# Shaping a minibinder for methylthioribulose-1-phosphate dehydratase

The starting design is a 72-residue minibinder that lays two helices against methylthioribulose-1-phosphate dehydratase from Sorangium cellulosum. Its first helix rests along a target helix, while its second reaches across that helix to neighbouring strands and loops.

Target sequence, possibly one domain of the protein: MSVRGTSFASFSSVAAELIELSRFCHERGWTPATSGNFSARLGDGSLAITASGRPKGALGVSDIVVVNADGRLTGPSPARPSAETALHCQLYRHSSEIGAVAHTHSRAATVLSRRCAQEGYVTLSGYEVAKALSGMTTHTATVLLPVFVNTQDIRRLAEDVDAFMSAHPPVYGYLIAGHGLYTWGSDIASTIRHIEAIEFMLDCALLEGGLS

Starting binder: MSRRERRERLKREAEERFRAFLRKARAAFRKLLKKPGGDDDNDDDKERPARLFVKYIRFYLAFFEINMKQAQ

Predicted structure:
Amino acid sequence: MSVRGTSFASFSSVAAELIELSRFCHERGWTPATSGNFSARLGDGSLAITASGRPKGALGVSDIVVVNADGRLTGPSPARPSAETALHCQLYRHSSEIGAVAHTHSRAATVLSRRCAQEGYVTLSGYEVAKALSGMTTHTATVLLPVFVNTQDIRRLAEDVDAFMSAHPPVYGYLIAGHGLYTWGSDIASTIRHIEAIEFMLDCALLEGGLS
Amino acid sequence: MSRRERRERLKREAEERFRAFLRKARAAFRKLLKKPGGDDDNDDDKERPARLFVKYIRFYLAFFEINMKQAQ
């Protein structure tokens, strides 16, 4: 049926857009080495996600794998999905409005999340670019990003993020201490806008902290 | 509406939001305490629920402070 295979969410079009999102982030230095991972919903309810251990500036279609809502491969694949797939799955289960997820290891996200780990959040206040975030309408826009403890137990971290997001008002993203940033949008285009705005604000915050 | 009436309404709304937050935080906290059926040889992460609860409170207070400023 054409509805099931709509051009908006077919694998080939989504994979091309994920490759572009990955390259966009890599060109800006946000995915050093093989770090970072990116995903988007497909029209059939499955997820396209970047494979583990691939340089994000040089992805091909074979580096994009398909998983179900639980993060399990839906068929044979020459590549393993990202080791952090469970964090993506948690976001998609949390809100049906989330259509794409981006994870970066920028220097600013890494350093600020380390510095703010004990406090438990980063505050980004007074930056005009915050208005690029969906639903941000105040003239004194402030973005709060919770900071979670870094761990290799990804399923437990996903539980922690899920419990947090279930208890709090919506956030635009979160940080993992000394690790990086997760953010999302309703589609890949809005996710690019969100990651660019948040990374810009993190850079500004890092620079302001260095000018004392 | 008088300035005093507006201030009292904002206080009531803040209290209701905080109670709603506490209910959600308590439910989330209970969910974290319930493990799948399995034997654990060590509860070396006994402080995880407390760390998360402190994080919940700190974040909500920061969020509340920002929203009270914007509502003025």
């Amino acid at each position: 049926m054409s509805v099931r295979g709509t051009s908006f969410a077919s694998f080939s079009s989504v994979a091309a857009e994920l490759i572009e999102l990955s390259r966009f982030c890599h060109e800006r230095g946000w995915t050093p080495a093989t770090s970072g991972n990116f995903s988007a919903r497909l029209g059939d309810g499955s997820l396209a996600i970047t494979a583990s251990g691939r340089p994000k500036g040089a992805l091909g279609v074979s580096d994009i794998v398909v998983v179900n809502a639980d993060g399990r491969l839906t068929g044979p694949s020459p590549a393993r999905p990202s080791a952090e797939t469970a964090l993506h799955c948690q976001l998609y289960r949390h809100s049906s409005e989330i259509g794409a997820v981006a994870h970066t290891h920028s220097r600013a996200a890494t350093v600020l999340s380390r510095r703010c780990a004990q406090e438990g959040y980063v505050t980004l206040s007074g930056y005009e670019v915050a208005k690029a975030l969906s639903g941000m309408t105040t003239h004194t826009a402030t973005v709060l990003l919770p900071v979670f403890v870094n761990t290799q137990d990804i399923r437990r971290l996903a539980e922690d993020v899920d419990a947090f997001m279930s208890a709090h008002p919506p956030v635009y993203g979160y940080l993992i201490a000394g690790h990086g940033l997760y953010t999302w949008g309703s589609d890949i285009a809005s996710t690019i806008r969100h990651i660019e705005a948040i990374e810009f604000m993190l850079d500004c915050a890092l620079l302001e902290g260095g000018l004392s | 509406m008088s300035r005093r009436e507006r201030r009292e309404r904002l206080k009531r709304e803040a209290e209701e939001r905080f109670r709603a937050f506490l209910r959600k935080a308590r439910a989330a906290f209970r969910k974290l305490l319930k493990k799948p059926g399995g034997d654990d040889d060590n509860d070396d992460d006994k402080e995880r629920p407390a760390r998360l609860f402190v994080k919940y409170i700190r974040f909500y207070l920061a969020f509340f402070e920002i929203n009270m400023k914007q509502a003025q």

Every structure and outcome here is computed, and nothing is measured. Each candidate is built from the current lead, the best design so far, and compared with it. Swaps are always in the binder, and residues numbered above 100 belong to the target.

## 1. Positions 35 and 48

Loop residue Lys35 has no steady contact. Arg48, in the second helix, forms salt bridges with the target's Glu159 and Asp160 but lies against the like-charged Arg156. What do K35T and R48W do together?

Result: Predicted binding is weaker, and no reliable pose emerges. Losing the salt bridges may matter, but neither swap can be blamed alone.

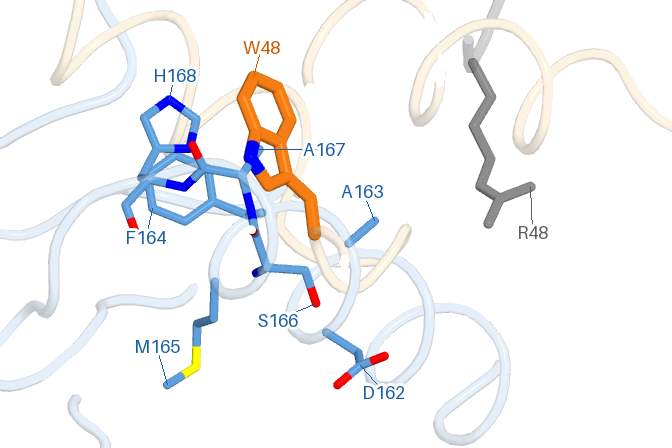
R48W laid onto the earlier design's pose near target residues Asp162 to His168, with the old side chain gray, the new one orange and the target blue. Here and below, any dashes link polar atoms that lie close in one sampled model; the text follows the consensus of the predictions, so the two can differ.

## 2. Position 55

Lys55, in the second helix, hydrogen-bonds to the backbone of the target's Val147. How does K55R compare?

Result: The score is about level, so lysine stays. Arginine keeps that bond and adds one to the Ala117 backbone, while binder Tyr56 loses touch with Ala167. The changes may offset each other.

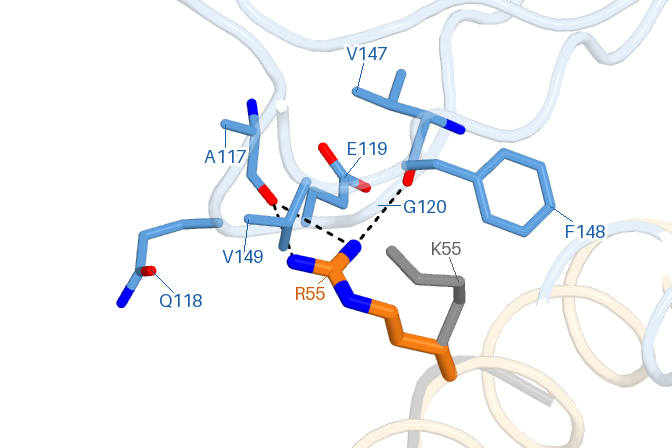
K55R with target residues Ala117 to Gly120 and Val147 to Val149.

## 3. Positions 24 and 52

Lys24, in the first helix, rests on the target's Ala167, and Leu52, in the second, on Asp160. What follows from K24S and L52G?

Result: The pair is expected to hurt badly, and the binder cannot be placed with confidence. Both swaps remove packing surface, and glycine may also loosen the helix.

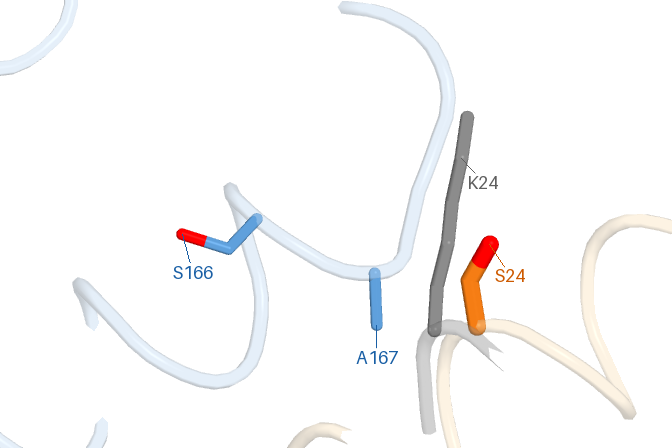
K24S beside the target's Ser166 and Ala167.

## 4. Position 56

Tyr56 lies against the target's Ala163, Phe164, Ala167 and His168, hydrogen-bonding to the backbone of the first two. What happens with Y56W?

Result: Predicted binding is stronger, and this becomes the current lead. Tryptophan keeps the same packing partners and a backbone hydrogen bond to His168. The tyrosine's side-chain bonds disappear, as does the bond from Lys55 to Val147, so broader coverage by the larger ring probably outweighs them.

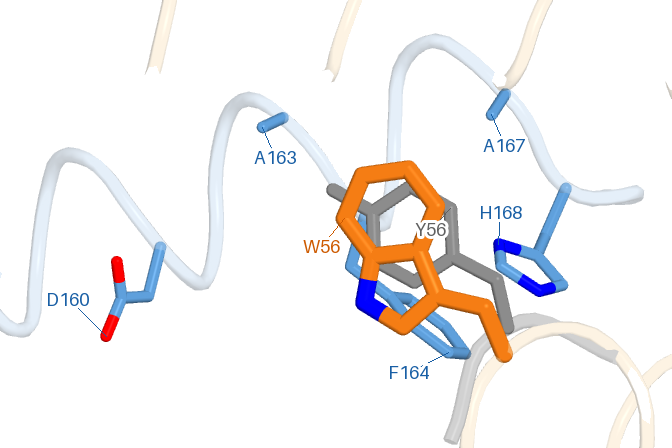
Y56W among the target's Asp160, Ala163, Phe164, Ala167 and His168.

## 5. Position 58

Arg58, in the second helix, donates a hydrogen bond to the backbone of the target's Gln118. Where does R58W lead?

Result: It is expected to reduce affinity sharply, and the pose becomes uncertain. A rigid ring probably cannot reproduce arginine's long, flexible reach to that backbone.

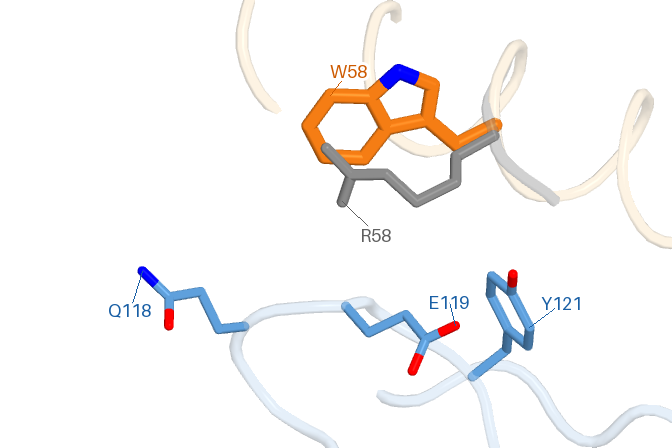
R58W near the target's Gln118, Glu119 and Tyr121.

## 6. Position 28

Ala28, in the first helix, only grazes the target's Ala163 and Ala167. What does A28Y bring?

Result: The candidate is superior by the score and takes over as the current lead. Tyrosine packs on Ala163 and hydrogen-bonds to Asp160, apparently bridging a gap that alanine leaves open. Binder Lys24 also gains a bond to the Ser166 backbone, and Tyr60 settles against His168.

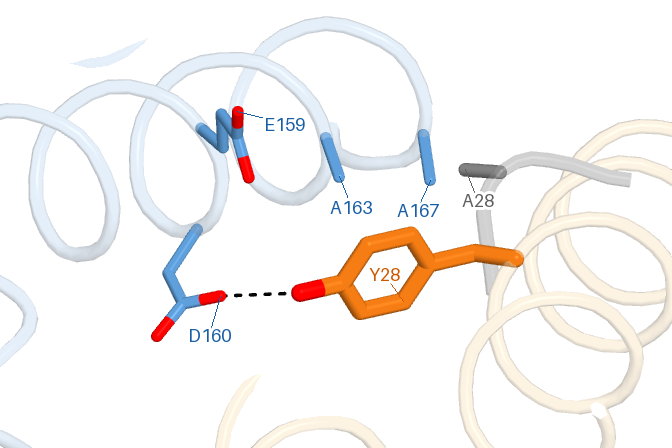
A28Y with the target's Glu159, Asp160, Ala163 and Ala167.

## 7. Position 21

Phe21, also in the first helix, covers the target's Ala167 and His168. How does F21N fare?

Result: The swap is expected to hurt. Asparagine merely brushes Ala167 and Pro169, and binder Lys24, Tyr28 and Trp56 each lose a hydrogen bond to the target. The phenyl ring seems to steady the surrounding interface.

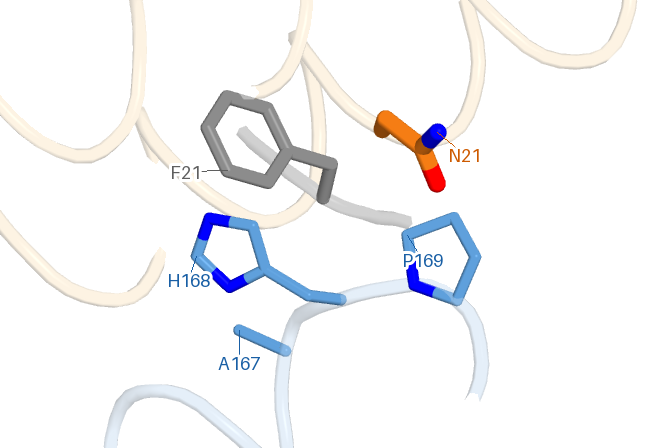
F21N beside the target's Ala167, His168 and Pro169.

## 8. Positions 60 and 63

In the second helix, Tyr60 touches the target's His168 and Pro169, and Phe63 touches Pro169. What comes of Y60L with F63Y?

Result: Together they are expected to enhance affinity, and both enter the current lead. Each new residue packs on Pro169, while position 60 loses His168 and Lys24 loses its bond to Ser166. These contacts do not explain the gain, and neither swap is tested alone.

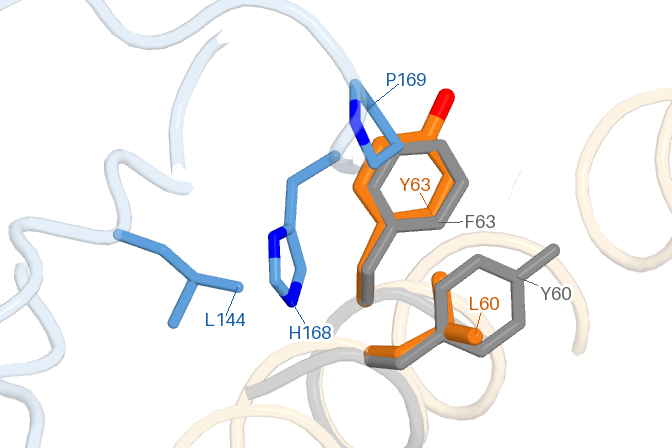
Y60L and F63Y near the target's Leu144, His168 and Pro169.

## 9. Position 58

Arg58 still bonds to the backbone of the target's Gln118. What is the effect of R58L?

Result: Predicted binding is far weaker, with no dependable pose. Leucine and tryptophan differ in shape yet fare alike, suggesting that arginine's polar reach matters, and perhaps its charge near the acidic Glu119.

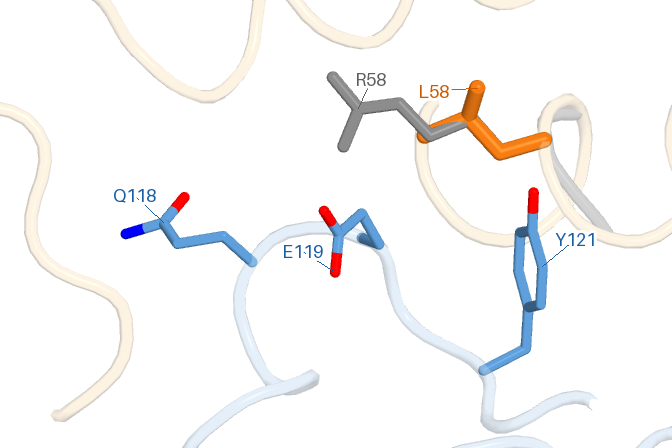
R58L near the target's Gln118, Glu119 and Tyr121.

## 10. Position 59

Phe59, in the second helix, nestles among the target's Tyr121, Leu144, Pro146, Phe164, His168 and Val171. What does F59M do in this pocket?

Result: By the score it is far inferior, and its placement is unresolved. Methionine is hydrophobic too, but its flexible chain probably fills the pocket less well than a flat ring.

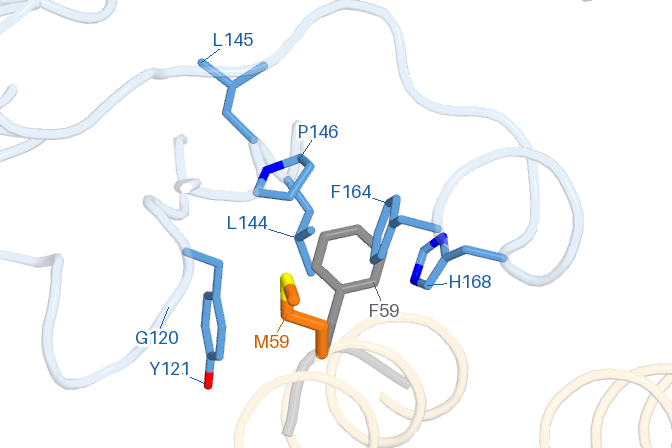
F59M with target residues including Tyr121, Leu144, Pro146, Phe164 and His168.

## 11. Positions 48 and 70

Arg48 now pairs with the target's Asp160 while remaining near the positive Arg156. Gln70, toward the end of the second helix, makes only glancing contact with Thr140 and Ala141. How do R48Y and Q70E play out?

Result: The pair is expected to help and joins the current lead. Tyr48 packs on Val149 and hydrogen-bonds to Asp160, while Glu70 packs against and bonds to Thr140. Tyrosine may ease repulsion while keeping a partner for Asp160, which the earlier tryptophan perhaps could not do, but the credit cannot be divided between the swaps.

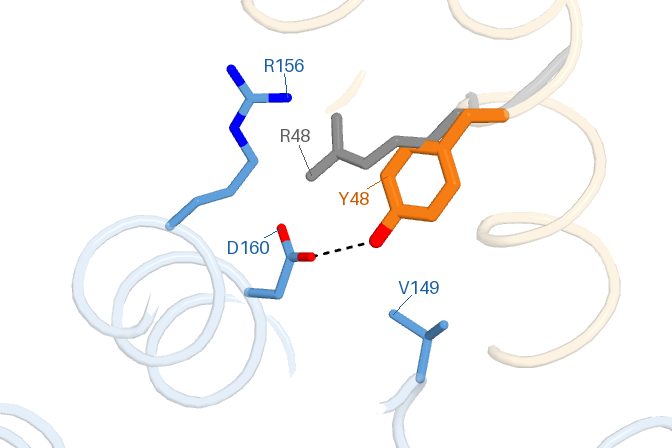
R48Y with the target's Val149, Arg156 and Asp160.

## 12. Position 59

Phe59 remains in its largely hydrophobic pocket, in contact with Val171 among others. F59Y adds a hydroxyl to the ring. What difference does that make?

Result: Affinity is predicted to fall, so phenylalanine stays. Tyrosine bonds to the Leu144 backbone but loses Val171. Binder Ala62 also leaves Leu144, and Lys24 drops a bond it has regained to Ser166. The hydroxyl may push the ring out of its preferred seat.

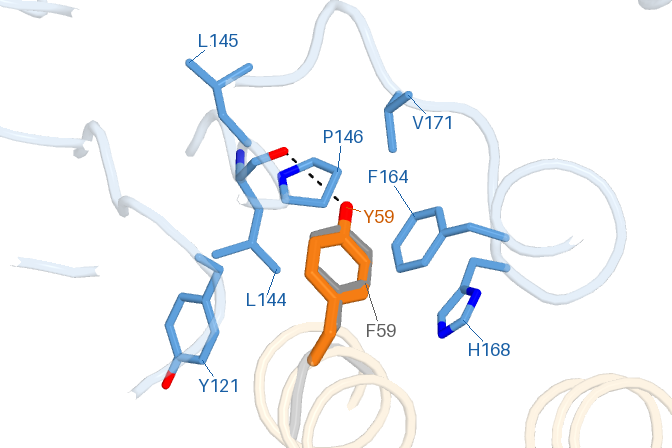
F59Y with target residues including Tyr121, Leu144, Phe164 and Val171.

## 13. Positions 28 and 60

Tyr28 bonds to the target's Asp160 and packs on Ala163, while Leu60 rests on Pro169. What happens with Y28S and L60H?

Result: This candidate is much inferior by the score. Serine packs on Ala163 and bonds to its backbone, and histidine keeps Pro169. Binder Leu32 and Glu47 gain packing, but the bonds to Asp160 from positions 28 and 48 vanish, as does Lys24's to Ser166. Shrinking position 28 is a plausible cause, though histidine may contribute.

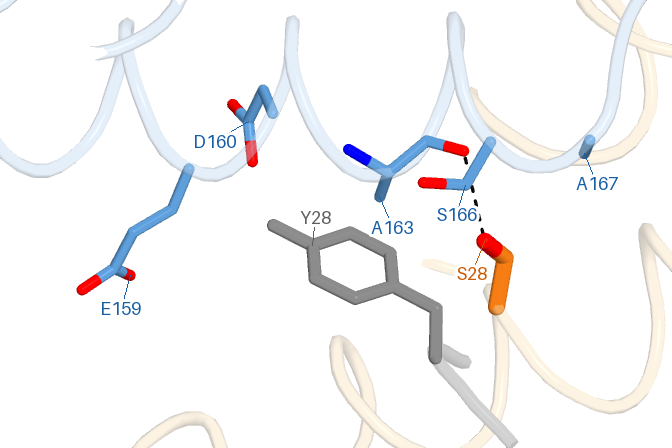
Y28S with the target's Glu159, Asp160, Ala163, Ser166 and Ala167.

## 14. Positions 11 and 59

Lys11, in the first helix, has no lasting target contact, and Phe59 occupies the pocket. How does K11R combine with F59Y?

Result: Predicted binding is much weaker. Arg11 finds no steady partner, Tyr59 again misses Val171 and now lacks the Leu144 backbone bond, and Lys24 releases Ser166. The contacts do not reveal why a swap away from the interface accompanies a steeper drop than F59Y alone.

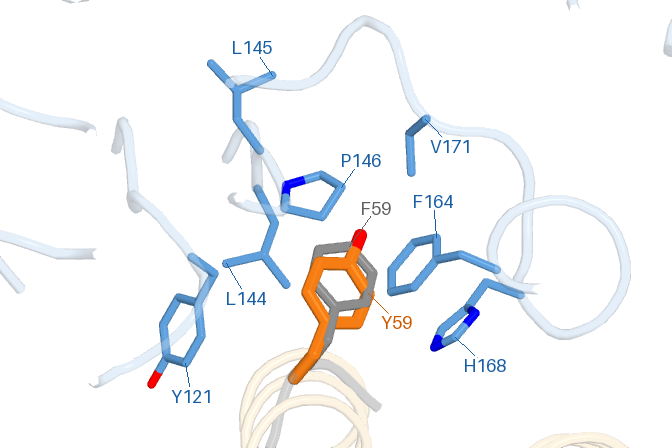
F59Y amid target residues including Leu144, Pro146, His168 and Val171.

## 15. Position 41

Asp41 sits in the loop between the binder's helices, without a steady target contact. What does reversing its charge with D41R do?

Result: Expected affinity is essentially unchanged, and the current lead stands. Arg41 approaches the like-charged Arg156, and binder Arg58 stops packing on Glu119. A flexible loop may absorb the change.

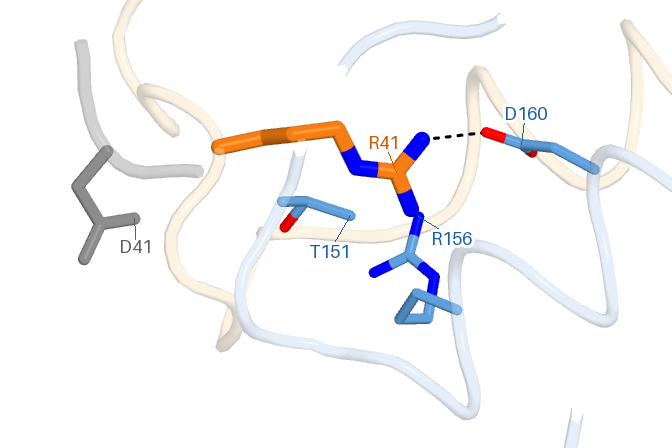
D41R near the target's Thr151, Arg156 and Asp160, with the old binder laid onto the new pose.

## What the target wants

The best design is candidate 11, carrying A28Y, R48Y, Y56W, Y60L, F63Y and Q70E. Its interface is confidently modelled, and its predicted binding is far stronger than the starting design's.

Final binder: MSRRERRERLKREAEERFRAFLRKARAYFRKLLKKPGGDDDNDDDKEYPARLFVKWIRFLLAYFEINMKEAQ

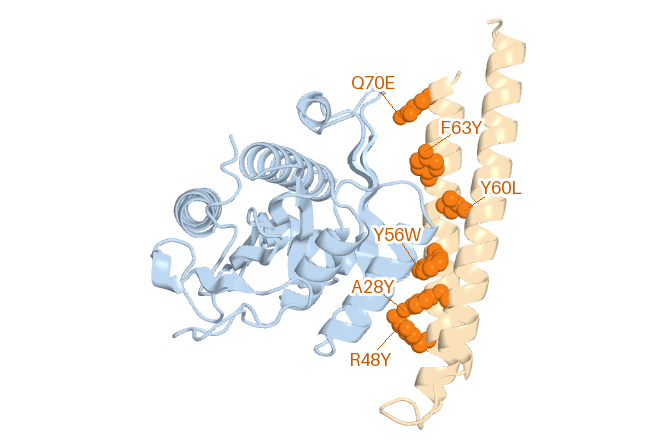
The final complex, with the target pale blue, the binder pale orange and side chains that differ from the start as orange spheres.

The predictions favor an aromatic core: phenylalanine at binder position 59 in the pocket between the target's Tyr121 and Phe164, tryptophan at 56 over the helix around Ala163, and phenylalanine at 21 over Ala167 and His168. Binder Ala62 and Ile66 extend this nonpolar surface onto Leu144.

Around the core, they favor arginine at 58 for the Gln118 backbone and tyrosine at 28 for Asp160. Tyr48 with Glu70, and Leu60 with Tyr63, are supported only as pairs. Position 55 accepts lysine or arginine, and position 41 tolerates either charge.

The predictions disfavor methionine or tyrosine at 59, hydrophobic replacements at 58, a small polar residue at 21, and trimming 24 and 52 together. An added hydrogen bond is not enough by itself: the favored designs keep the core well filled and place their polar contacts around it.